Mutating a minibinder against a Tim44-like protein

The target was a Tim44-like domain-containing protein from a Chloroflexota bacterium.

Target sequence: MDLGDLSAELFKLRFGEDPTRSREDQERERRETEFNRINDEIAETAALMHGRESLKVKDPGFDEQAFLAGAADAFLAVRKAAARGDLSTMRSFMSEWCYGEWSKRRSSSRVTVDRLTVRRLAIVRMMLGSDADSITVRIDAHTVTGEPPVDELWTFMRKPDQLSQPNGSFAWTVASIASTSAG

Starting binder sequence: MNIKGKKLNKKEAEKVLKEVKKLLKEGDNEAAHKIIMQLITAEKMNKYELELLEKIIEEVSKAAEKASGEYKKGYKKQVKLLKEILKLRRKS

Structure prediction before any mutation:
């Protein structure tokens, strides 16, 4: 064993890995992680397309544009009620669990602006289950006063037998709200 | 190459295929993925875009045959998923 080999062996005993290989391993792991993210995006696209087709079969009266309009209305109503402290109105739109989670966080994440404009909505997930159907919507909204934009994931749920009705009211309940960013 | 929101004719689809083949040969998975995502997230596909996706699946399958380890598994997963998407788009 020459001096170069001995040096590498001593480093491995002390730190557990060859420092040159550790750097190369880190770069490989980063690229593999990005490749897996690519696959996850394709899988999410396929799953959403499957969800849309399954929903059309289960609920032929489902109108995606009408759903998105109702989701936007619910979002604005909940945010307006939150800004005014109107807890009764908030609870009328939200599941008990979702309201409870919001209540725990309101002092640290309270937004007082009630003049939001929804810029974009997109369905990002659909799940048809035996206990509930759910649709997750990414909501991009902003204020006219330059406050930070809102970019949130809102999950709407219904009982699986609550099919769409002609001229029916919006029958979906807000089941969860999550931020897509750290802000 | 940016094809978002664009309906492709036959000549444009052939050009996109050539670019994807080049990117896969070079191992530029991020660039190839960007094009594939722009294609598969379109609301509808015309006959040239359906044929393009079918040929892209063939090229990803060739990449899977040449790859090993995690990349081989990943390419095989891509082929399976893109075939599912193609099947769904053909029903539309």
């Amino acid at each position: 064993m020459d001096l170069g080999d001995l040096s590498a062996e001593l480093f491995k005993l002390r730190f557990g890995e060859d420092p040159t290989r550790s750097r190369e391993d880190q770069e490989r792991e980063r690229r593999e992680t990005e490749f897996n993210r690519i696959n996850d995006e394709i899988a999410e696209t396929a799953a959403l397309m499957h969800g849309r087709e399954s929903l059309k079969v289960k609920d032929p009266g489902f109108d995606e544009q009408a759903f998105l309009a109702g989701a936007a209305d619910a979002f604005l109503a909940v945010r307006k009620a939150a800004a005014r402290g109107d807890l009764s109105t908030m609870r009328s739109f939200m599941s008990e669990w979702c309201y409870g989670e919001w209540s725990k966080r309101r002092s640290s994440s309270r937004v007082t602006v009630d003049r939001l404009t929804v810029r974009r909505l997109a369905i990002v997930r659909m799940m048809l289950g035996s206990d509930a159907d759910s649709i997750t919507v990414r909501i991009d909204a902003h204020t006219v006063t330059g406050e930070p934009p809102v970019d949130e994931l809102w999950t709407f749920m219904r009982k699986p037998d609550q099919l769409s009705q002609p001229n029916g009211s919006f029958a979906w309940t807000v089941a969860s709200i999550a931020s897509t960013s750290a802000g | 190459m940016n094809i978002k929101g664009k309906k492709l004719n036959k000549k444009e689809a052939e050009k996109v295929l050539k670019e994807v083949k080049k990117l896969l040969k070079e191992g530029d998975n991020e660039a190839a993925h960007k094009i594939i995502m722009q294609l598969i997230t379109a609301e509808k596909m015309n006959k040239y875009e359906l044929e393009l996706l079918e040929k892209i699946i063939e090229e990803v399958s060739k990449a899977a045959e040449k790859a090993s380890g995690e990349y081989k598994k990943g390419y095989k997963k891509q082929v399976k998923l893109l075939k599912e998407i193609l099947k769904l788009r053909r029903k539309s």

Every structure and effect on binding described here was computed, so treat each as a plausible guess rather than a measurement.

We began with K7E, and honestly, in the prediction it looked like an improvement. Position 7 lay in a loop of the binder, where neither the lysine nor the glutamate kept any steady hold on the target. The mutation reversed a charge, but the contacts did not explain the gain. The K7E mutant became the parent, the design on which further mutations were made.

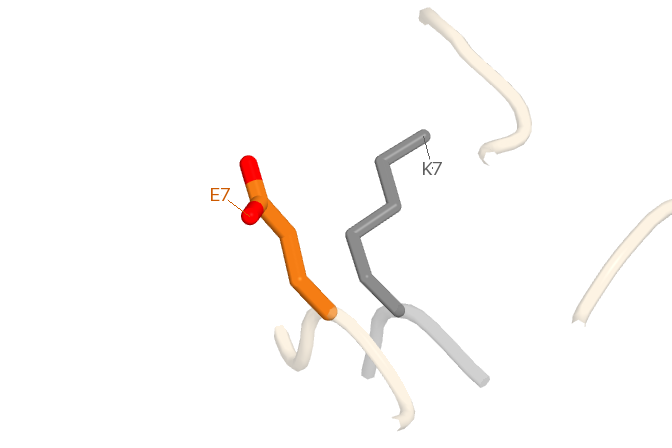
K7E, with the old side chain gray and the new one orange; target residues are blue in these close-ups, but none was near enough to draw here. In every panel, a dashed line is a polar contact in that particular model; the text follows the consensus of the predictions, so the two can differ.

Next came G74F, which was predicted to be neutral for binding. In the parent, G74 on the binder's helix 4 made a backbone hydrogen bond to the target's N39. The phenylalanine instead lay against the target's T45, A46 and M49, with the binder in a different pose. The large ring seemed to have traded one arrangement for another of similar merit, and we kept the parent.

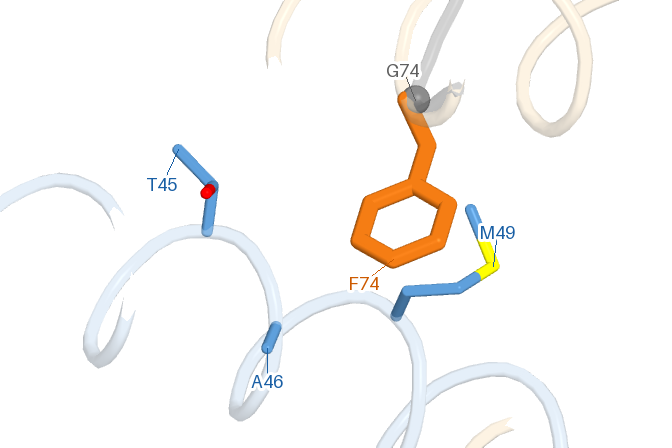
G74F with target residues T45, A46 and M49, the old binder overlaid on the new pose.

L82A, applied to the parent, yielded a far looser predicted binder. L82, also on helix 4, had rested against the target's I42, one branched hydrocarbon side chain on another. With alanine there, the model could not place the binder with confidence. Presumably a lone methyl group offered too little nonpolar surface to cover I42. The leucine stayed.

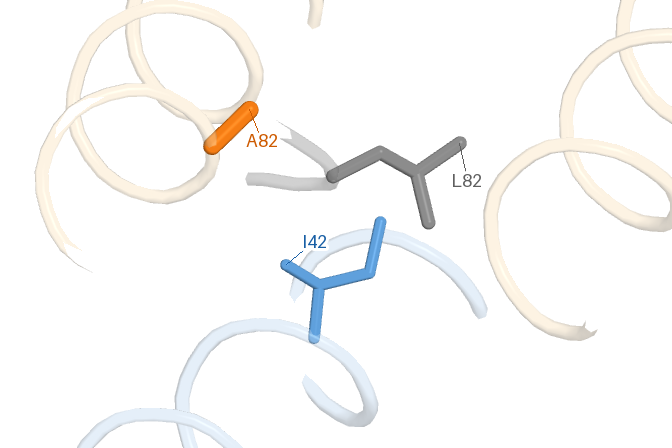
L82A with the target's I42.

Per the model, Q78T probably impaired recognition of the target. Q78 on helix 4 had leaned on the target's I42. Threonine swapped that for hydrogen bonding to the target's N39, partly through backbone, while the binder's N29 lost its contact with the target's F35. The new bonds apparently did not pay for the lost packing, and the mutation was dropped.

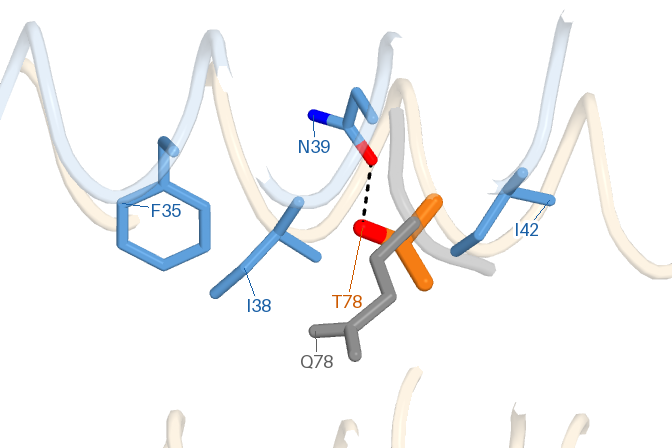
Q78T with target residues F35, I38, N39 and I42.

Then we tried H33W, and predicted binding fell sharply. H33, on the binder's helix 2, had done two jobs: its ring lay against the target's I38 and I42, and it hydrogen-bonded to the target's E41. The tryptophan mutant had no reliable pose. Its larger ring system may have been unable to fit there while presenting a donor to E41, so histidine remained.

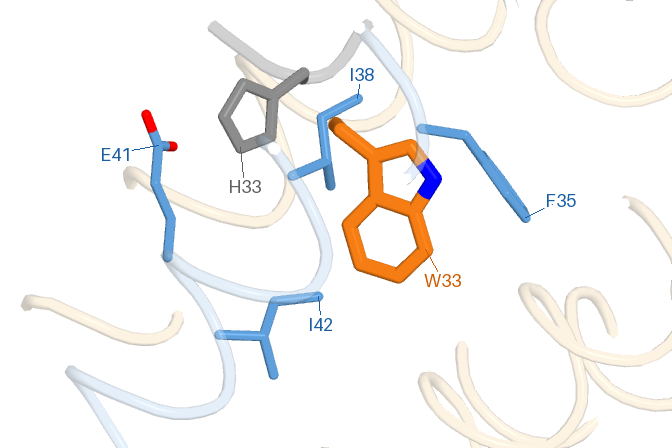
H33W with target residues F35, I38, E41 and I42.

The L82S mutant, frankly, looked like a long step backward in the prediction. Once again the leucine's contact with the target's I42 was given up, and no trustworthy complex emerged. Serine is small like alanine and polar as well, so it probably made a poor neighbor for an isoleucine. We set it aside.

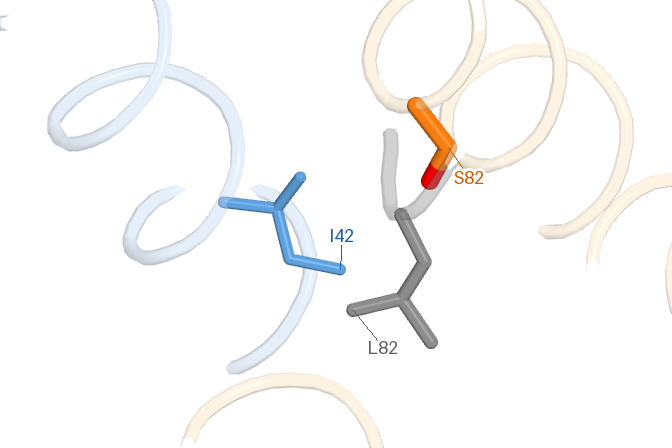
L82S with the target's I42.

The next trial combined H33L, M37K, L82E and I85E, and for predicted binding the set was severely detrimental. In the parent, H33, M37 and L82 all met the target's I42, H33 and M37 also reached its E41, and I85 covered its T45, A46 and M49. The mutant could not be docked convincingly. Putting charges in place of three nonpolar residues, and removing the histidine's hydrogen bond, was a likely cause, though the blame could not be divided. None was kept.

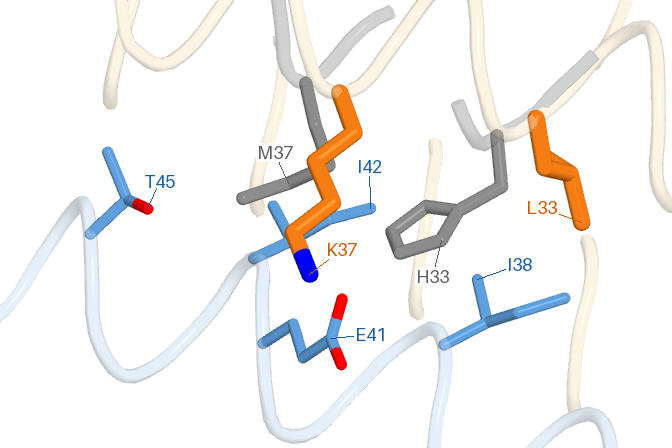
H33L and M37K with target residues I38, E41, I42 and T45, the variant overlaid on the earlier design's pose.

L82E by itself yielded a much weaker binder in the model, again with no dependable pose. Glutamate has more reach than alanine or serine, but it ends in a carboxylate, which is costly to pull out of water and hold beside the target's I42. So this one mutation was enough to cause the sort of collapse we had just seen, although that did not clear the other three. The parent stood.

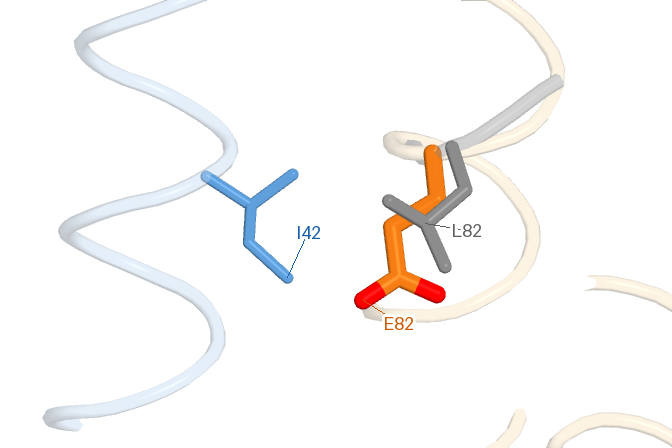
L82E with the target's I42, the variant overlaid on the earlier design's pose.

Per the model, N29M, M37N, I40S and L82Y together probably left recognition of the target intact. The pose, however, changed. On helix 2, position 29 let go of the target's F35, and position 37 went from lying against the target's E41 and I42 to just grazing I42. Position 40 exchanged the target's I42 and T45 for hydrogen bonds to its N39.

Notice that Y82 still rested on the target's I42, as leucine had. That suggested position 82 needed a sizable nonpolar surface, which a ring could also supply, though tyrosine was never tested alone. With no gain, the parent was unchanged.

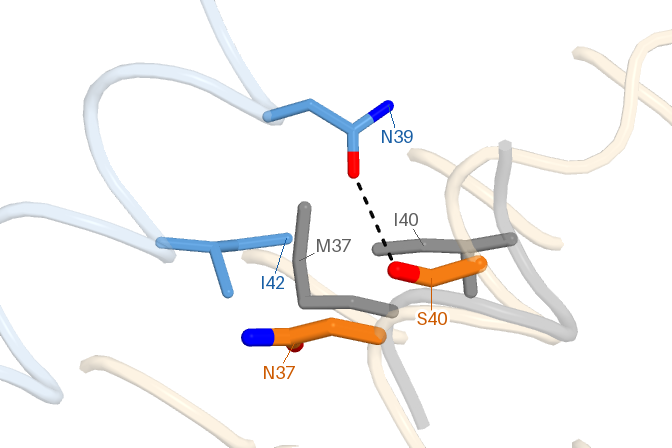
I40S and M37N with target residues N39 and I42, the old binder overlaid on the new pose.

We tried Q78N, and binding rose, per the model. Asparagine keeps glutamine's amide on a side chain one carbon shorter. It left the target's I42 and hydrogen-bonded to the target's N39, with backbone taking part. Threonine had made the same kinds of bond and fared worse, so the bonds alone were not the explanation. The difference may have been that asparagine, which does not branch next to the backbone, made them without costing the binder's N29 its contact with the target's F35. The new parent carried K7E and Q78N.

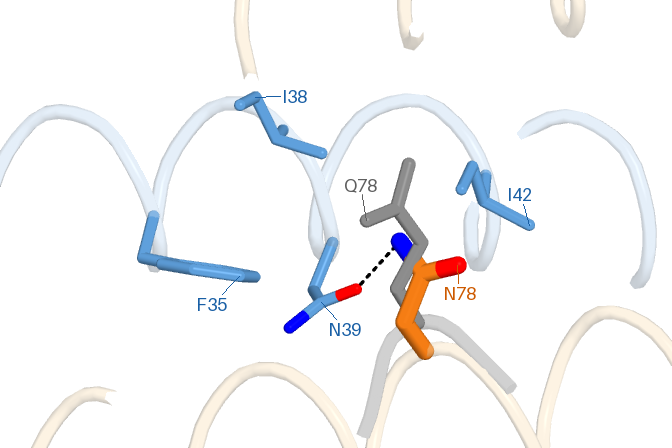
Q78N with target residues F35, I38, N39 and I42.

Honestly, the mutant with H33Y, T41P, Y71M and K77E looked like a major step backward in the model. Y33 lay against the target's F35, I38 and I42 but lacked the hydrogen bond to its E41. Proline, which tends to disrupt helices, ended the faint contact between the binder's position 41 and the target's T45. On helix 4, M71 kept the target's F35 but lost its R31, and E77 no longer met its N39.

Elsewhere, the binder's E30 picked up the target's I38, while the binder's I40 and E70 left the target's I42 and E32, respectively. Any of the four mutations could have contributed, and all were discarded.

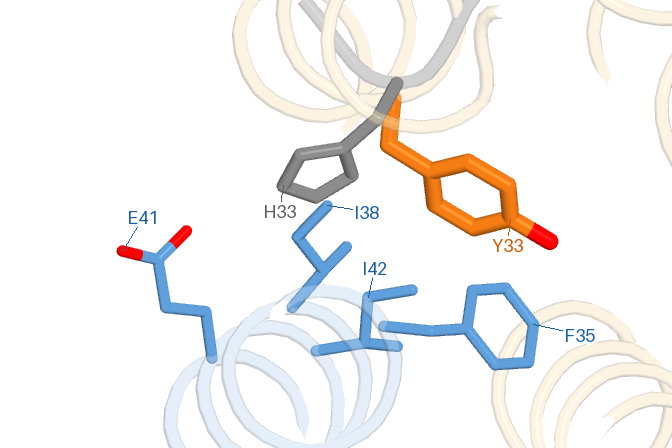
H33Y with target residues F35, I38, E41 and I42.

For binding to the target, L88I was computed to be neutral. Near the end of helix 4, leucine and isoleucine both sat against the target's M49 and H50. They have the same size and similar hydrophobicity, and this spot seemed indifferent to where the side chain branched. The parent kept its leucine.

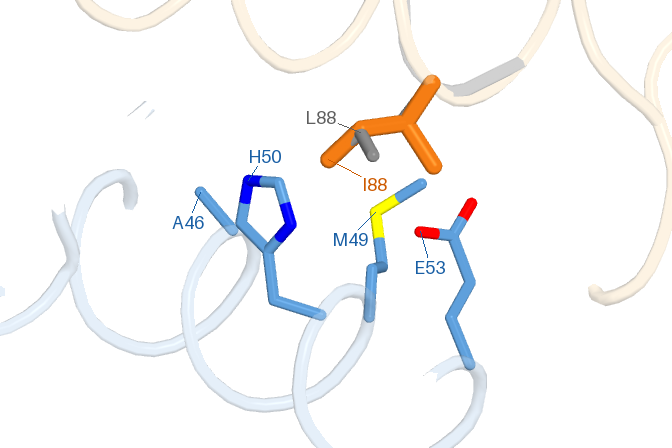
L88I with target residues A46, M49, H50 and E53, the old binder overlaid on the new pose.

E30L, M37I, E70D and E84R, applied together, yielded a far looser predicted binder. In the parent, E30 formed a salt bridge with the target's R37, and M37 lay on the target's E41 and I42. The binder's E70 sat against the target's like-charged E32, and its E84 touched and hydrogen-bonded to the target's H50. The mutant found no settled pose. Losing both acidic partners, for R37 and H50, could have mattered, as could stiffening the flexible methionine, but the trial could not separate these. We kept none of them.

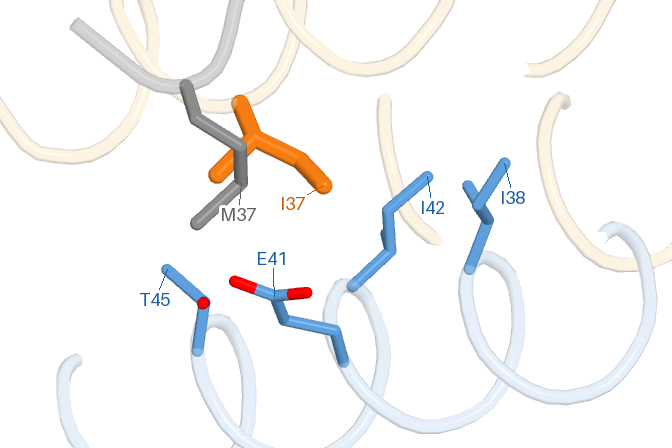
M37I with target residues I38, E41, I42 and T45.

Per the model, E30N probably weakened recognition of the target. E30, on helix 2, had a mixed neighborhood, bridging to the target's R37 while lying close to the negative charge of the target's E34. Neutral asparagine rested against E34 and gave up the bridge. The binder's Y71 also shifted from the target's R31 to its E32, and the binder's G74 lost its backbone bond to the target's N39. The attraction was apparently worth more than the repulsion cost, and E30 stayed.

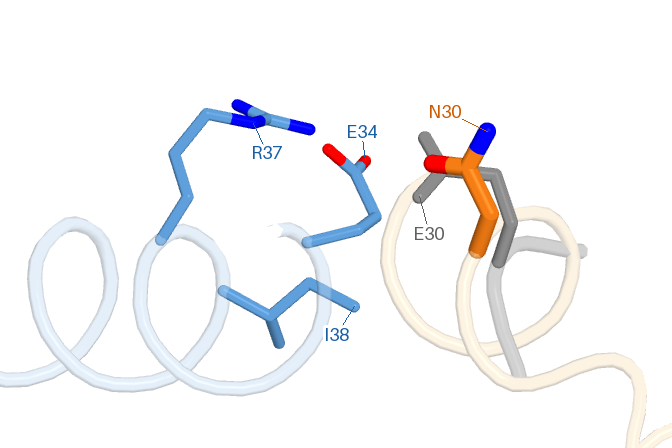
E30N with target residues E34, R37 and I38.

We tried H33W again, now on the parent carrying Q78N, and modelled binding dropped steeply. This time there was a pose to inspect. Tryptophan still lay against the target's I38 and I42, but the hydrogen bond to its E41 was gone. The binder's E30 lost its bridge to the target's R37, and the binder's Y71 left the target's R31. New contacts, including a salt bridge from the binder's K77 to the target's D40, did not compensate. As with tyrosine, a bigger ring seemed to reproduce histidine's packing without its polar role, so H33 was retained.

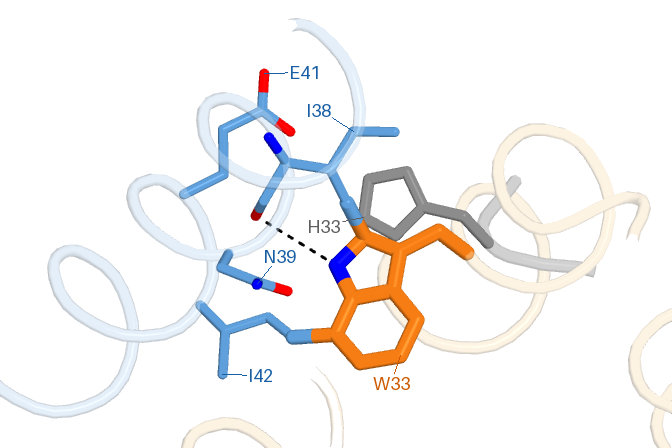
H33W with target residues I38, N39, E41 and I42.

To be honest, the T41N mutant looked like a wash in the prediction. At this helix 2 position, threonine and asparagine each only brushed the target's T45. Exchanging small polar residues at the rim of the interface presumably left little to gain or lose, and the parent stayed as it was.

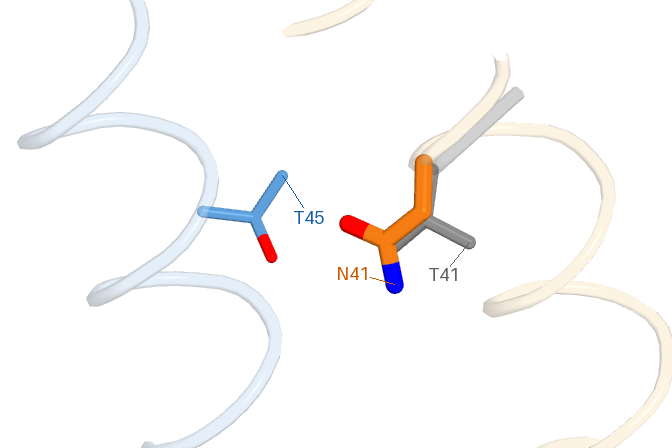
T41N with the target's T45.

Then came E70G, Y71D, E84D and R89Y, all on helix 4, and together they were predicted to be beneficial for binding. G70 had no steady contact, which removed the acid that had sat against the target's E32. D71 kept the tyrosine's contacts with the target's R31 and F35 and added a salt bridge to R31. D84 still touched and hydrogen-bonded to the target's H50, and Y89 lay on the target's M49 as arginine had. Better charge matching around R31 and E32 was a plausible reason, but no mutation was isolated, so the credit belonged to the set. All four were carried forward.

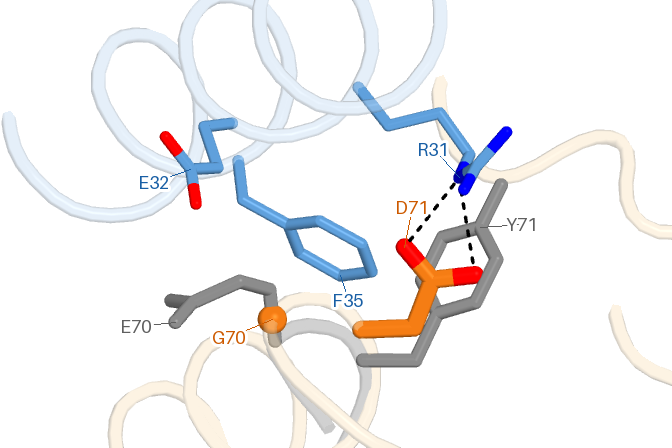
Y71D and E70G with target residues R31, E32 and F35.

That design was the best overall. It carried K7E, E70G, Y71D, Q78N, E84D and R89Y, had a confidently modelled interface, and was predicted to bind far better than the starting binder.

Final binder sequence: MNIKGKELNKKEAEKVLKEVKKLLKEGDNEAAHKIIMQLITAEKMNKYELELLEKIIEEVSKAAEKASGGDKKGYKKNVKLLKDILKLYRKS

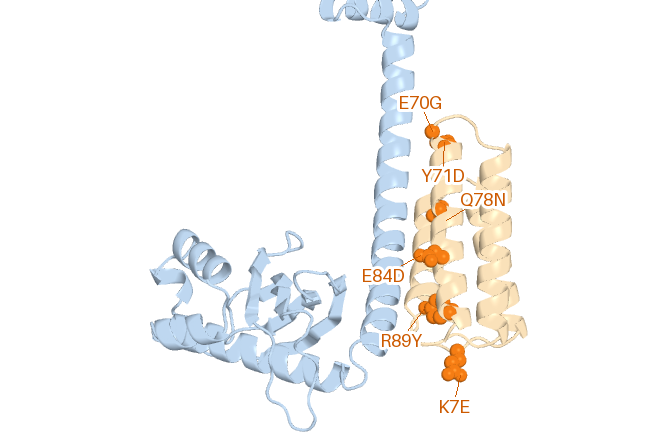
The whole final complex, with the target pale blue, the binder pale orange and side chains that differ from the start as orange spheres.

So what did this target want? The predictions favored binder helices 2 and 4 covering a helical, largely nonpolar stretch of the target, running from F35 through I38 and I42 to A46 and M49. On the binder, they favored a large nonpolar side chain at 82 against the target's I42, and histidine at 33 to pack while bonding to the target's E41. The binder's M37, I40, Y75, L81, I85 and Y89 supplied further packing, and either leucine or isoleucine served at 88.

Around that core, the predictions favored matched polar partners on the binder: asparagine at 78 for the target's N39 and glutamate at 30 for its R37. With less direct evidence, they also favored acids at 71 and 84 for the target's R31 and H50, and no acid at 70 beside its E32. Glutamate at 7 was preferred for reasons the contacts never revealed. What they argued against in the binder was a small or acidic residue at 82, threonine at 78, removing the charge at 30, and replacing H33 with a bulkier ring.